Designing an antibody Fv against HspR

The starting design was an antibody Fv set against the MerR-type helix-turn-helix domain of HspR, a putative heat shock protein from Streptomyces coelicolor. All structures and binding effects described here were computed, not measured.

Target sequence: VYVISVAAQLSGLHPQTLRQYDRLGLVSPDRTAGRGRRYSARDIELLRQVQQLSQDEGINLAGIKRIIEL

Starting design: VH: QVQLVQSGAEVKKPGSSVKVSCKASGGTSTFRNANWVRQAPGQGLEWMGGISITYGLANYAQKFQGRVTITADKSTSTAYMELSSLRSEDTAVYYCARKERVGLRTTSGLYVWGQGTTVTVSS VL: QSVLTQPPSASGTPGQRVTISCSGSSSDFADLLVNWYQQLPGTAPKLLIYDNDKRPSGVPDRFSGSKSGTSASLAISGLQSEDEADYYCAAHDTVLLISVFGGGIKLTVL

A model of the two together, with the target as the first chain:
């Protein structure tokens, strides 16, 4: 598992964006009491897909949801 | 170096529409997103909207929703902004701009800017 | 609707360190990424700082950015006459993919 700073590096997203995705339920990492957010390898893979659509292409969350449901 | 080259200046009458183009040229880099920003004389910068070049999906600032249409042609690496029902206060320089990939991250800021297109709305 | 507030002007003398501020509402601003632009008269804006505190290639290290809570700052050390320009902060929502610009601040070098 990965802490948010490492997950941000691996996914190419800003840590603020990762916190936002968690709050919105788009990608929600595991949380252990007092340990903060922990991202799995599967979470990182999903975050990379979201990064491409959102940051590289400029597609908002609604558009991303439609594309990923394919 | 990748450049964004915009179409030339336009003079329009009130009530008409204008369509400005923005083409990536000067290299092999991918033109994946385009954003439109305008600036009226003596005024500040104003974001109008953006588009995914690959997917053709656009989003707009609330102020321009319903009057602006942003489109793209992936095959020519060109984005377009059309503003309808023109009024004198739409007189401005219209810029296209894009984000840039730096390492594994794409900037949230607009890194590459076109030269601007002056649109003048007068009777 | 996010609103970004910048003071209308600032000034400094050559060699001085100047700090330019930008503020927004606390709930919206904390989630946004802040970018800074320089605009010389008659030119397109130039990106100076992106994603709160990162410098594009070619921007001198005397330009630095920071963000906390409800405000962001652009610092210019070793102020030079060529730094006289308009400076804009902008906030970017990485979820909605919308942006908003502050009203701009004119920096005068005395």
């Amino acid at each position: 598992v990965y802490v948010i700073s490492v997950a941000a590096q691996l996914s190419g997203l800003h840590p603020q964006t990762l916190r936002q995705y968690d709050r919105l339920g788009l990608v929600s990492p595991d949380r252990t009491a007092g340990r903060g957010r922990r991202y799995s390898a599967r979470d990182i893979e999903l975050l990379r897909q979201v990064q491409q659509l959102s940051q590289d292409e400029g597609i908002n969350l609604a558009g991303i949801k439609r594309i990923i449901e394919l | 170096q990748v450049q964004l080259v915009q179409s030339g200046a336009e003079v329009k009458k009130p009530g008409s529409s204008v369509k400005v183009s923005c083409k990536a040229s000067g290299g092999t880099s991918t033109f994946r997103n385009a954003n439109w920003v305008r600036q009226a004389p003596g005024q500040g910068l104003e974001w109008m909207g953006g588009i995914s070049i690959t997917y053709g999906l656009a989003n707009y600032a609330q102020k321009f929703q319903g009057r602006v249409t942003i489109t793209a042609d992936k095959s020519t690496s060109t984005a377009y902004m059309e503003l309808s029902s023109l009024r004198s206060e739409d007189t401005a320089v219209y810029y296209c701009a894009r984000k840039e990939r730096v390492g594994l991250r794409t900037t949230s800021g607009l890194y590459v800017w076109g030269q601007g297109t002056t649109v003048t709305v007068s009777s | 609707q996010s609103v970004l507030t910048q003071p209308p002007s600032a000034s400094g003398t050559p060699g001085q360190r100047v700090t330019i501020s930008c503020s927004g509402s606390s709930s919206d601003f904390a989630d946004l990424l802040v970018n800074w632009y320089q605009q010389l008269p008659g030119t397109a804006p130039k990106l100076l700082i992106y994603d709160n505190d990162k410098r594009p290639s070619g921007v001198p290290d005397r330009f630095s950015g920071s963000k906390s809570g409800t405000s962001a700052s652009l610092a210019i050390s070793g102020l030079q006459s060529e730094d006289e320009a308009d400076y804009y902060c902008a906030a970017h929502d990485t979820v909605l993919l919308i942006s908003v610009f502050g009203g701009g601040i004119k920096l005068t070098v005395l």

Binder residues carry the label VH or VL, and numbering runs sequentially along each chain. VH CDR-H1 and CDR-H2 gathered around a target helix end and the loop after it, from Asp56 to Ile59. CDR-H3 also reached target Asp56, through a salt bridge from VH Arg101. VL CDR-L1 and CDR-L2 met the target between His14 and Arg23, while CDR-L3 spanned both regions.

The first variant combined VH Leu104Phe with VL Leu97Gln. Predicted affinity rose, and this became the working design. In CDR-L3, the leucine had rested against target Ser54, Gly58, Ile59 and Asn60. Glutamine kept the loop contacts and added hydrogen bonds to the backbone and side chain of Ser54. VH residue 104 only grazed target Gln9, Gly12 and Gln51 before and after. An amide plausibly suited this polar helix end, although the effects of the edits were not separated.

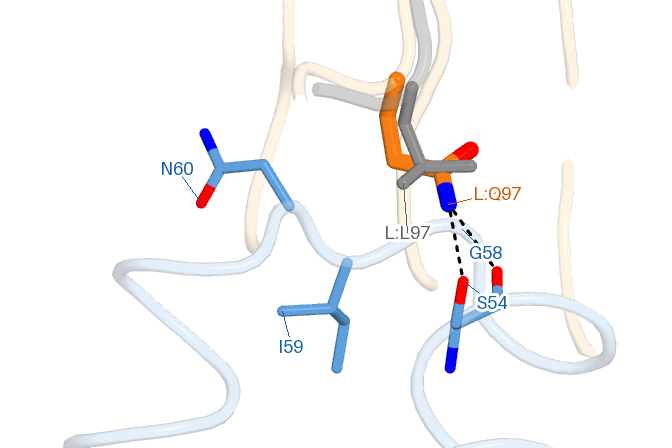
VL Leu97Gln beside target Ser54, Gly58, Ile59 and Asn60, with the old side chain gray, the new one orange and target residues blue. Here and below, any dashes link polar atoms that lie close in one sampled model; the discussion ignores those that don't recur across predictions.

With VH Arg32His and VH Asn33Phe, predicted binding was greatly reduced. In CDR-H1, the arginine had formed a salt bridge with target Asp56, and the asparagine had hydrogen-bonded to that residue's backbone. The variant could not be placed reliably, so its contacts were unknown. A mostly neutral histidine and a bulky, nonpolar phenylalanine probably made a poor match for this acidic patch.

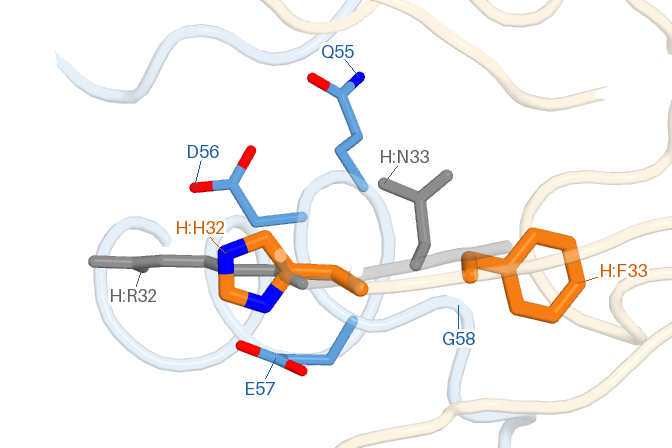
VH Arg32His and VH Asn33Phe beside target Gln55, Asp56, Glu57 and Gly58.

VH Tyr55Arg was paired with VL Leu33His, and predicted affinity fell sharply. The CDR-H2 tyrosine had lain against target Leu53, Glu57, Ile59 and Ile67, and the CDR-L1 leucine against target His14. No dependable model of the new complex emerged. Putting a charge on a largely hydrophobic patch was a likely cost, though the VL edit may also have contributed.

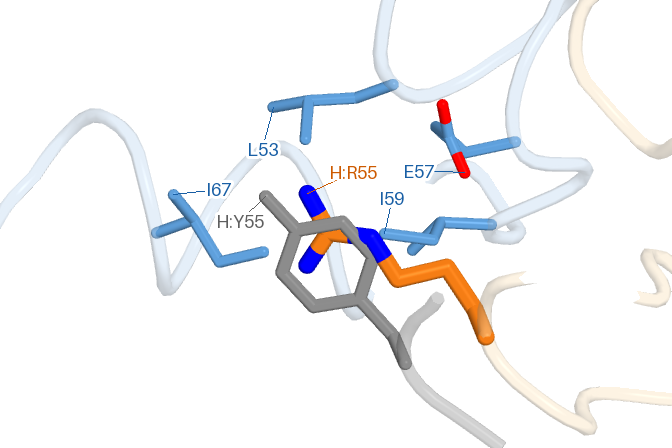
VH Tyr55Arg with target Leu53, Glu57, Ile59 and Ile67.

Next came VH Ser52Glu with VH Arg105Gln, which greatly reduced predicted binding. The small CDR-H2 serine had sat against target Glu57 and Ile59, hydrogen-bonding to the glutamate, while the arginine had touched target Gly12. The variant's position on the target was uncertain. Crowding and charge repulsion next to Glu57 offered a reasonable, if unproven, explanation.

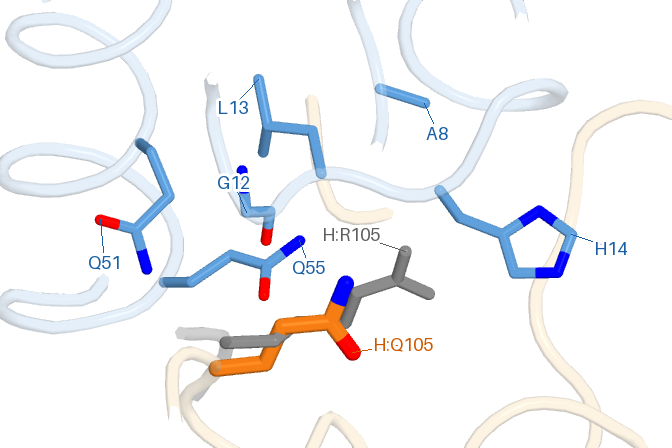
VH Arg105Gln near target Gly12, Leu13 and His14.

The combination of VH Arg32Ala and VH Phe104Asn lowered predicted affinity slightly. Alanine still touched target Glu57 but gave up the salt bridge to Asp56. The asparagine formed a hydrogen bond to the backbone of target Gln9, which phenylalanine had only brushed. That bond may have offset part of the loss, and the mild result suggested that this salt bridge was not indispensable.

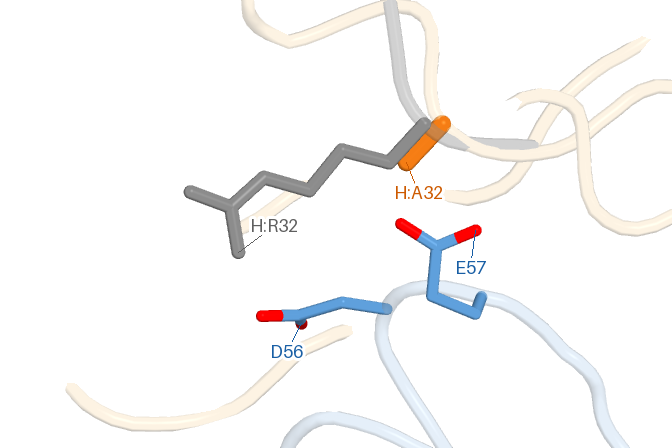
VH Arg32Ala beside target Asp56 and Glu57.

VH Ile53Leu, made alone, left predicted binding essentially unchanged and was not kept. Either side chain at this CDR-H2 position made only glancing contact with target Glu57. Some hydrogen bonds shifted elsewhere, but exchanging similar hydrophobic residues at the margin of the interface appeared to matter little.

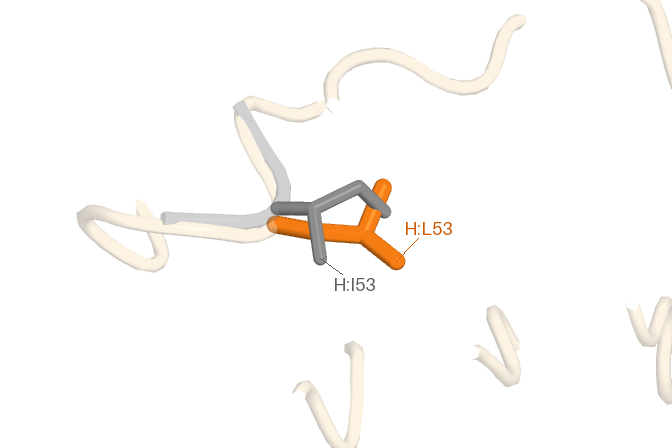
VH Ile53Leu, with no target residue near enough to be drawn.

VH Arg105Phe, also made alone, improved predicted binding and entered the working design. At this CDR-H3 position, arginine had leaned on target Gly12, whereas phenylalanine covered both Gly12 and Leu13. Glycine leaves its backbone exposed and leucine offers a nonpolar surface, so a flat ring probably fitted this loop better than a flexible, charged chain. The gain came even though neighbouring VH Thr106 lost its packing against target Asp56.

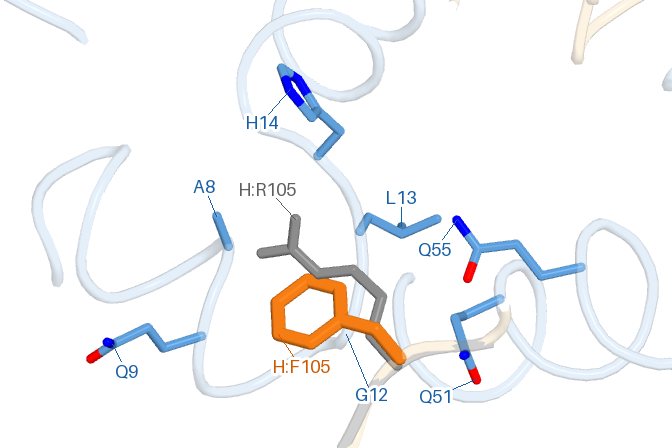
VH Arg105Phe near target Gln9, Gly12, Leu13 and His14.

VH Lys99Arg and VL His92Tyr were then introduced together. Predicted affinity rose slightly, and both were carried forward. The CDR-H3 lysine had scarcely reached the target, but arginine donated a hydrogen bond to the backbone of target Gln55. In CDR-L3, tyrosine came just within reach of target Ser54 and Gln55, where histidine had made no lasting contact. VH Arg101 also gained a hydrogen bond to target Gln51. The extra reach of either new side chain may have helped.

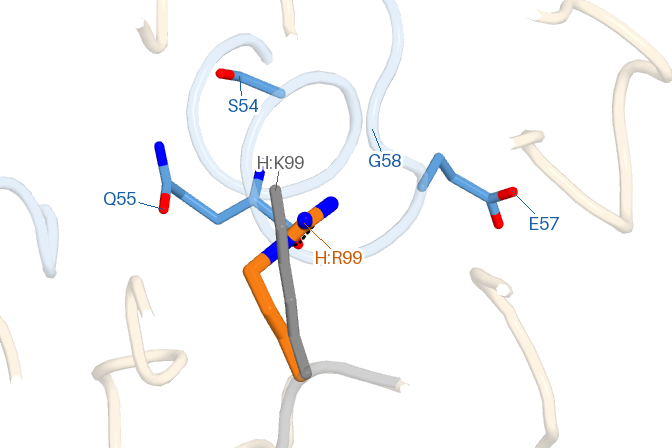
VH Lys99Arg with target Ser54, Gln55, Glu57 and Gly58.

The next variant carried VL Asn52His and VL Thr94Val. Predicted binding was improved, making it the working design. In CDR-L2, histidine kept the asparagine's hydrogen bond to target Gln16 and also bonded to His14. The CDR-L3 valine, like the threonine it replaced, touched the target only lightly, now near Thr17, Tyr21, Ser54 and Gln55. Nearby, VL Tyr92 gained a hydrogen bond to target Gln55, while VL Gln97 lost its bond to the side chain of target Ser54. Either edit could have been responsible for the improvement.

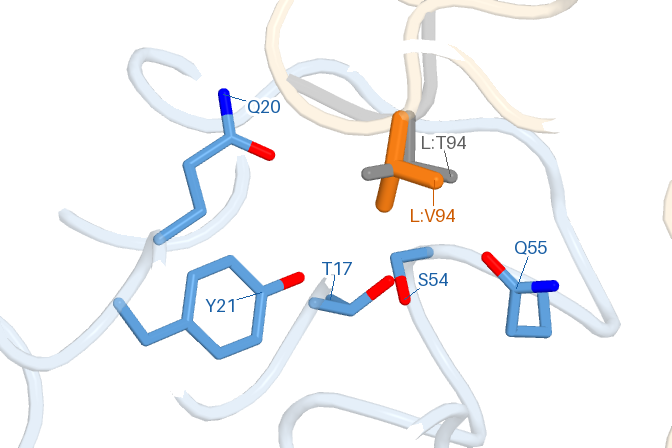
VL Thr94Val among target Thr17, Gln20, Tyr21, Ser54 and Gln55.

VH Arg99Lys and VL His52Asn restored two starting residues. Predicted affinity stayed about level, and the working design kept its arginine and histidine. The reversions removed their hydrogen bonds to the target's Gln55 backbone and His14, while VL Gln97 regained its bond to the side chain of target Ser54. The lost bonds thus seemed dispensable or compensated. This hinted that VL Tyr92 or Val94 had contributed to the earlier gains, though neither was tested alone.

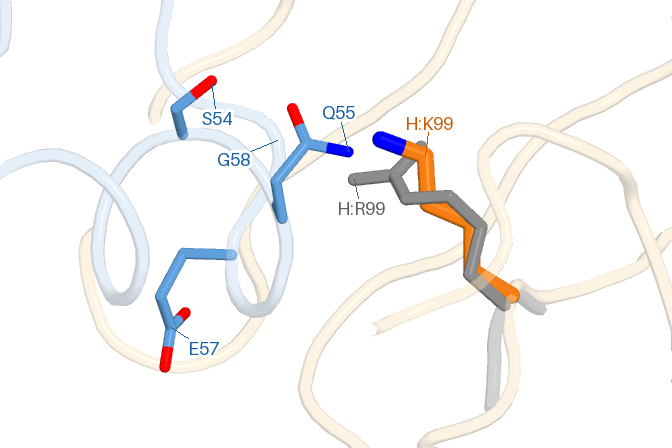
VH Arg99Lys with target Ser54, Gln55, Glu57 and Gly58.

When VH Arg99Leu was combined with VL Leu96Ala, predicted affinity fell steeply. The new leucine lay against target Gln55 but could not hydrogen-bond to its backbone. VL residue 96 only skimmed target Asn60 in either form. Elsewhere, VH Asn59 lost its bonds to target Gly58 and Asn60. Because lysine at VH 99 had also lacked the Gln55 bond without evident harm, that loss alone was an unlikely cause. The position may have needed a positive or polar side chain, or VL Leu96 may have supported the neighbouring loops.

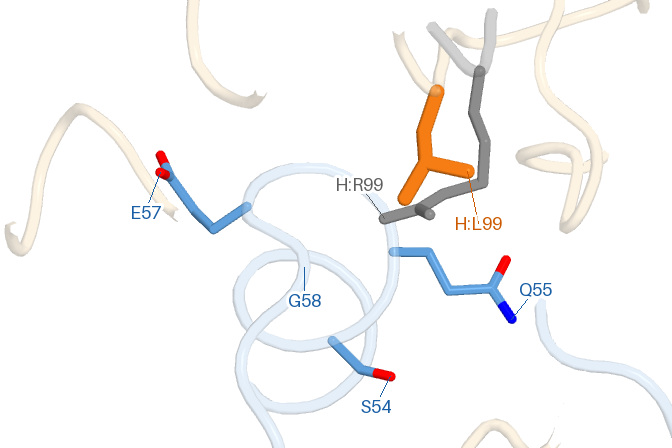
VH Arg99Leu with target Ser54, Gln55, Glu57 and Gly58.

VL Leu32Asp with VL Tyr92Leu gave no appreciable change in predicted binding, and neither was adopted. VL residue 32 bonded to target Gln16 through its own backbone, so aspartate preserved that contact. Leucine at VL 92 lost the tyrosine's hydrogen bond to target Gln55 and had no stable contact, while VH Arg99 picked up a bond to the backbone of target Ser54. The tyrosine's bond appeared replaceable in this setting.

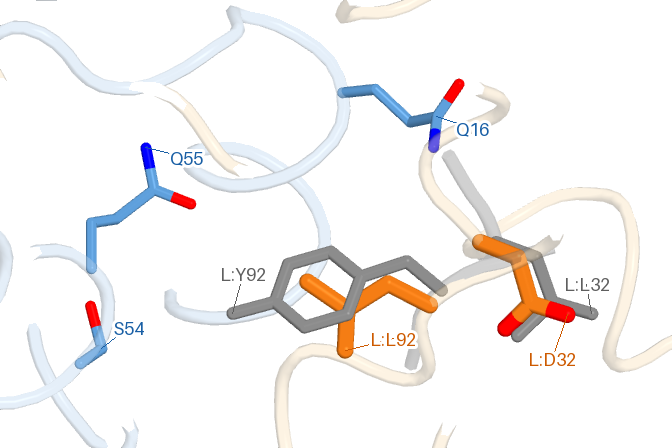
VL Leu32Asp and VL Tyr92Leu with target Gln16, Ser54 and Gln55.

VH Leu57Trp and VL Asp51His together reduced predicted binding. The CDR-H2 tryptophan extended the leucine's contact with target Ile59 to Ile67, and the CDR-L2 histidine settled against target His14, which aspartate had hardly touched. VL Tyr92 traded its bond to target Gln55 for one to the Ser54 backbone. These contacts did not explain the decline, a reminder that touching more of the target need not mean a better fit.

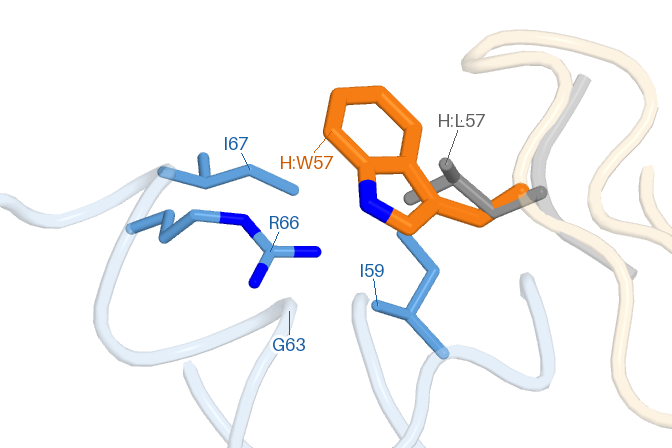
VH Leu57Trp near target Ile59, Gly63, Arg66 and Ile67.

With VH Phe104Pro and VL Gln97Asn, predicted affinity fell. Proline remained as peripheral as phenylalanine had been. The shorter asparagine stayed against the target loop, but bonded to the backbone of Gly58 instead of Ser54. VH Asn59 also lost its bonds to target Gly58 and Asn60. Proline may have constrained CDR-H3 unfavorably, or the rearranged polar contacts may have carried a cost.

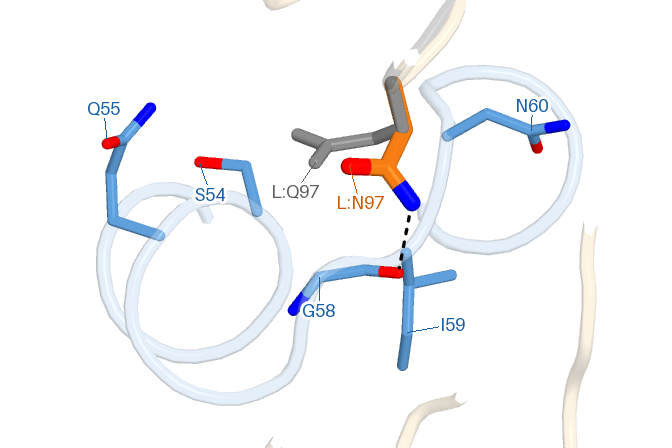
VL Gln97Asn beside target Ser54, Gly58, Ile59 and Asn60.

The single edit VH Phe105Tyr left predicted binding about the same, so phenylalanine stayed. In the working design, the ring lay over target Gln9, Gly12 and Leu13. Tyrosine instead met target Ser11, Gly12 and Gln51 and hydrogen-bonded to the Leu10 backbone. Meanwhile, VH Arg101 lost its bond to target Gln51 and its salt bridge to Asp56. Gains and losses may have cancelled, and either aromatic ring seemed acceptable.

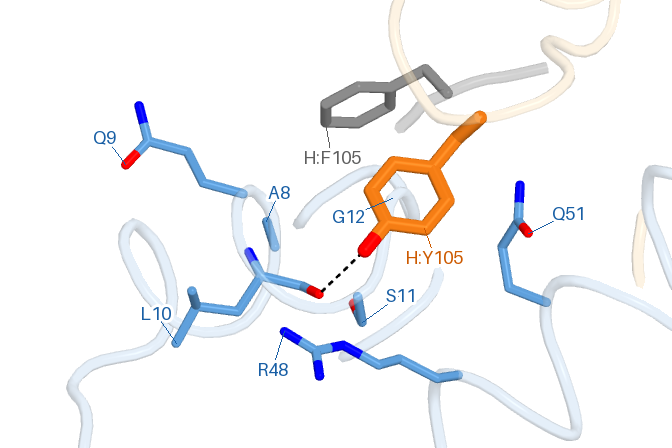
VH Phe105Tyr near target Gln9, Leu10, Ser11, Gly12 and Gln51.

VH Asn59Leu was tried with VL Gln97Asn. Predicted affinity held roughly steady, and the pair was not kept. Leucine gave up the hydrogen bonds to target Gly58 and Asn60 but rested against Asn60. This time VL Asn97 bonded to the backbones of target Ser54 and Ile59. The shorter amide could therefore be tolerated, and the VH Asn59 bonds were not essential here. That shifted suspicion for the earlier decline toward VH Pro104, without proving it.

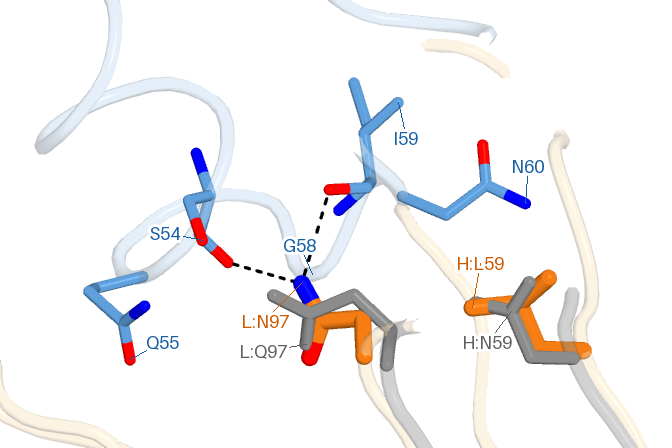
VL Gln97Asn and VH Asn59Leu beside target Ser54, Gly58, Ile59 and Asn60.

For VL His52Leu with VL Tyr92Ala, predicted binding was greatly reduced. Leucine could not reproduce the histidine's hydrogen bonds to target His14 and Gln16, and alanine lost contact with target Gln55. Some CDR-H3 contacts also disappeared, including the bond from VH Thr106 to target Asp56. Asparagine at VL 52 and leucine at VL 92 had each been tolerated in other variants. The likelier costs were therefore the missing Gln16 bond, a cavity left by the small alanine, or both.

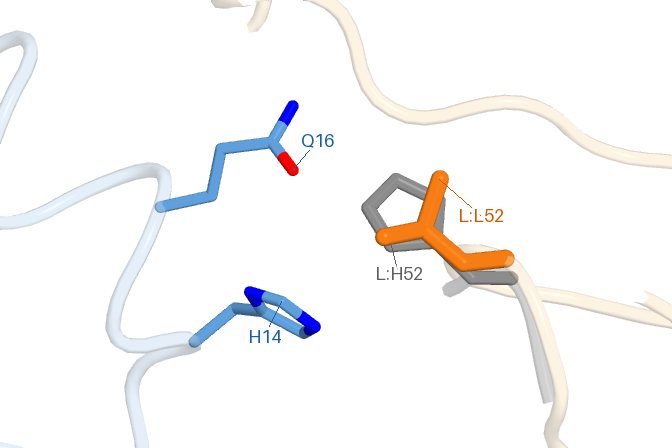
VL His52Leu beside target His14 and Gln16.

The best design overall was the working design reached with VL Asn52His and Thr94Val. It also carried VH Lys99Arg, Leu104Phe and Arg105Phe, along with VL His92Tyr and Leu97Gln. Its predicted binding was greatly improved over the start, and its interface was modelled with confidence.

Final design: VH: QVQLVQSGAEVKKPGSSVKVSCKASGGTSTFRNANWVRQAPGQGLEWMGGISITYGLANYAQKFQGRVTITADKSTSTAYMELSSLRSEDTAVYYCARRERVGFFTTSGLYVWGQGTTVTVSS VL: QSVLTQPPSASGTPGQRVTISCSGSSSDFADLLVNWYQQLPGTAPKLLIYDHDKRPSGVPDRFSGSKSGTSASLAISGLQSEDEADYYCAAYDVVLQISVFGGGIKLTVL

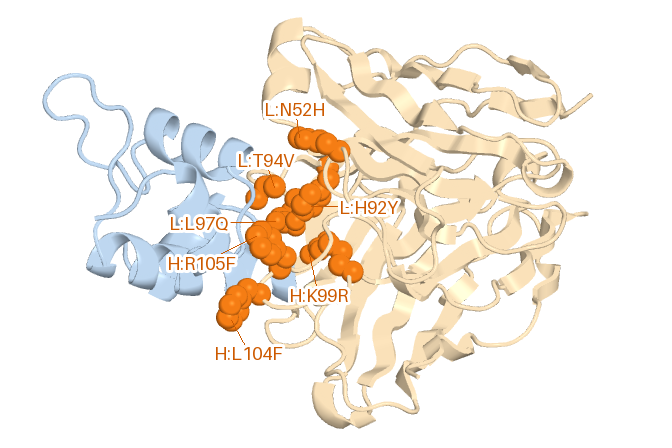
The whole final complex, with the target pale blue, the binder pale orange and side chains that differ from the start shown as orange spheres.

Taken together, the predictions favored a binder that surrounded the target's Ser54 to Asn60 segment with matching chemistry. Acidic target Asp56 and Glu57 were met by positive VH Arg32 and Arg101 and by small polar VH Asn33, Ser52, Thr54 and Thr106. The adjacent hydrophobic patch was covered by VH Tyr55 and Leu57, and the exposed target backbone suited an amide at VL 97 and a basic residue at VH 99. Beyond that segment, the clearest preference was for an aromatic ring at VH 105, over target Gly12. The favored designs also had histidine or asparagine at VL 52 to bond with target Gln16, and the best placed VL Asp31 against target Arg23 and valines at VL 94 and 95.

The changes to avoid were less certain, because all came in pairs. The predictions disfavored variants with a charge at VH 55, an acid at VH 52, large rings at VH 33 or 57, or proline at VH 104. They also disfavored those with leucine replacing the polar residue at VH 99 or VL 52, alongside alanine at VL 96 or 92 respectively. Matching the local chemistry appeared to count for more than simply adding contacts.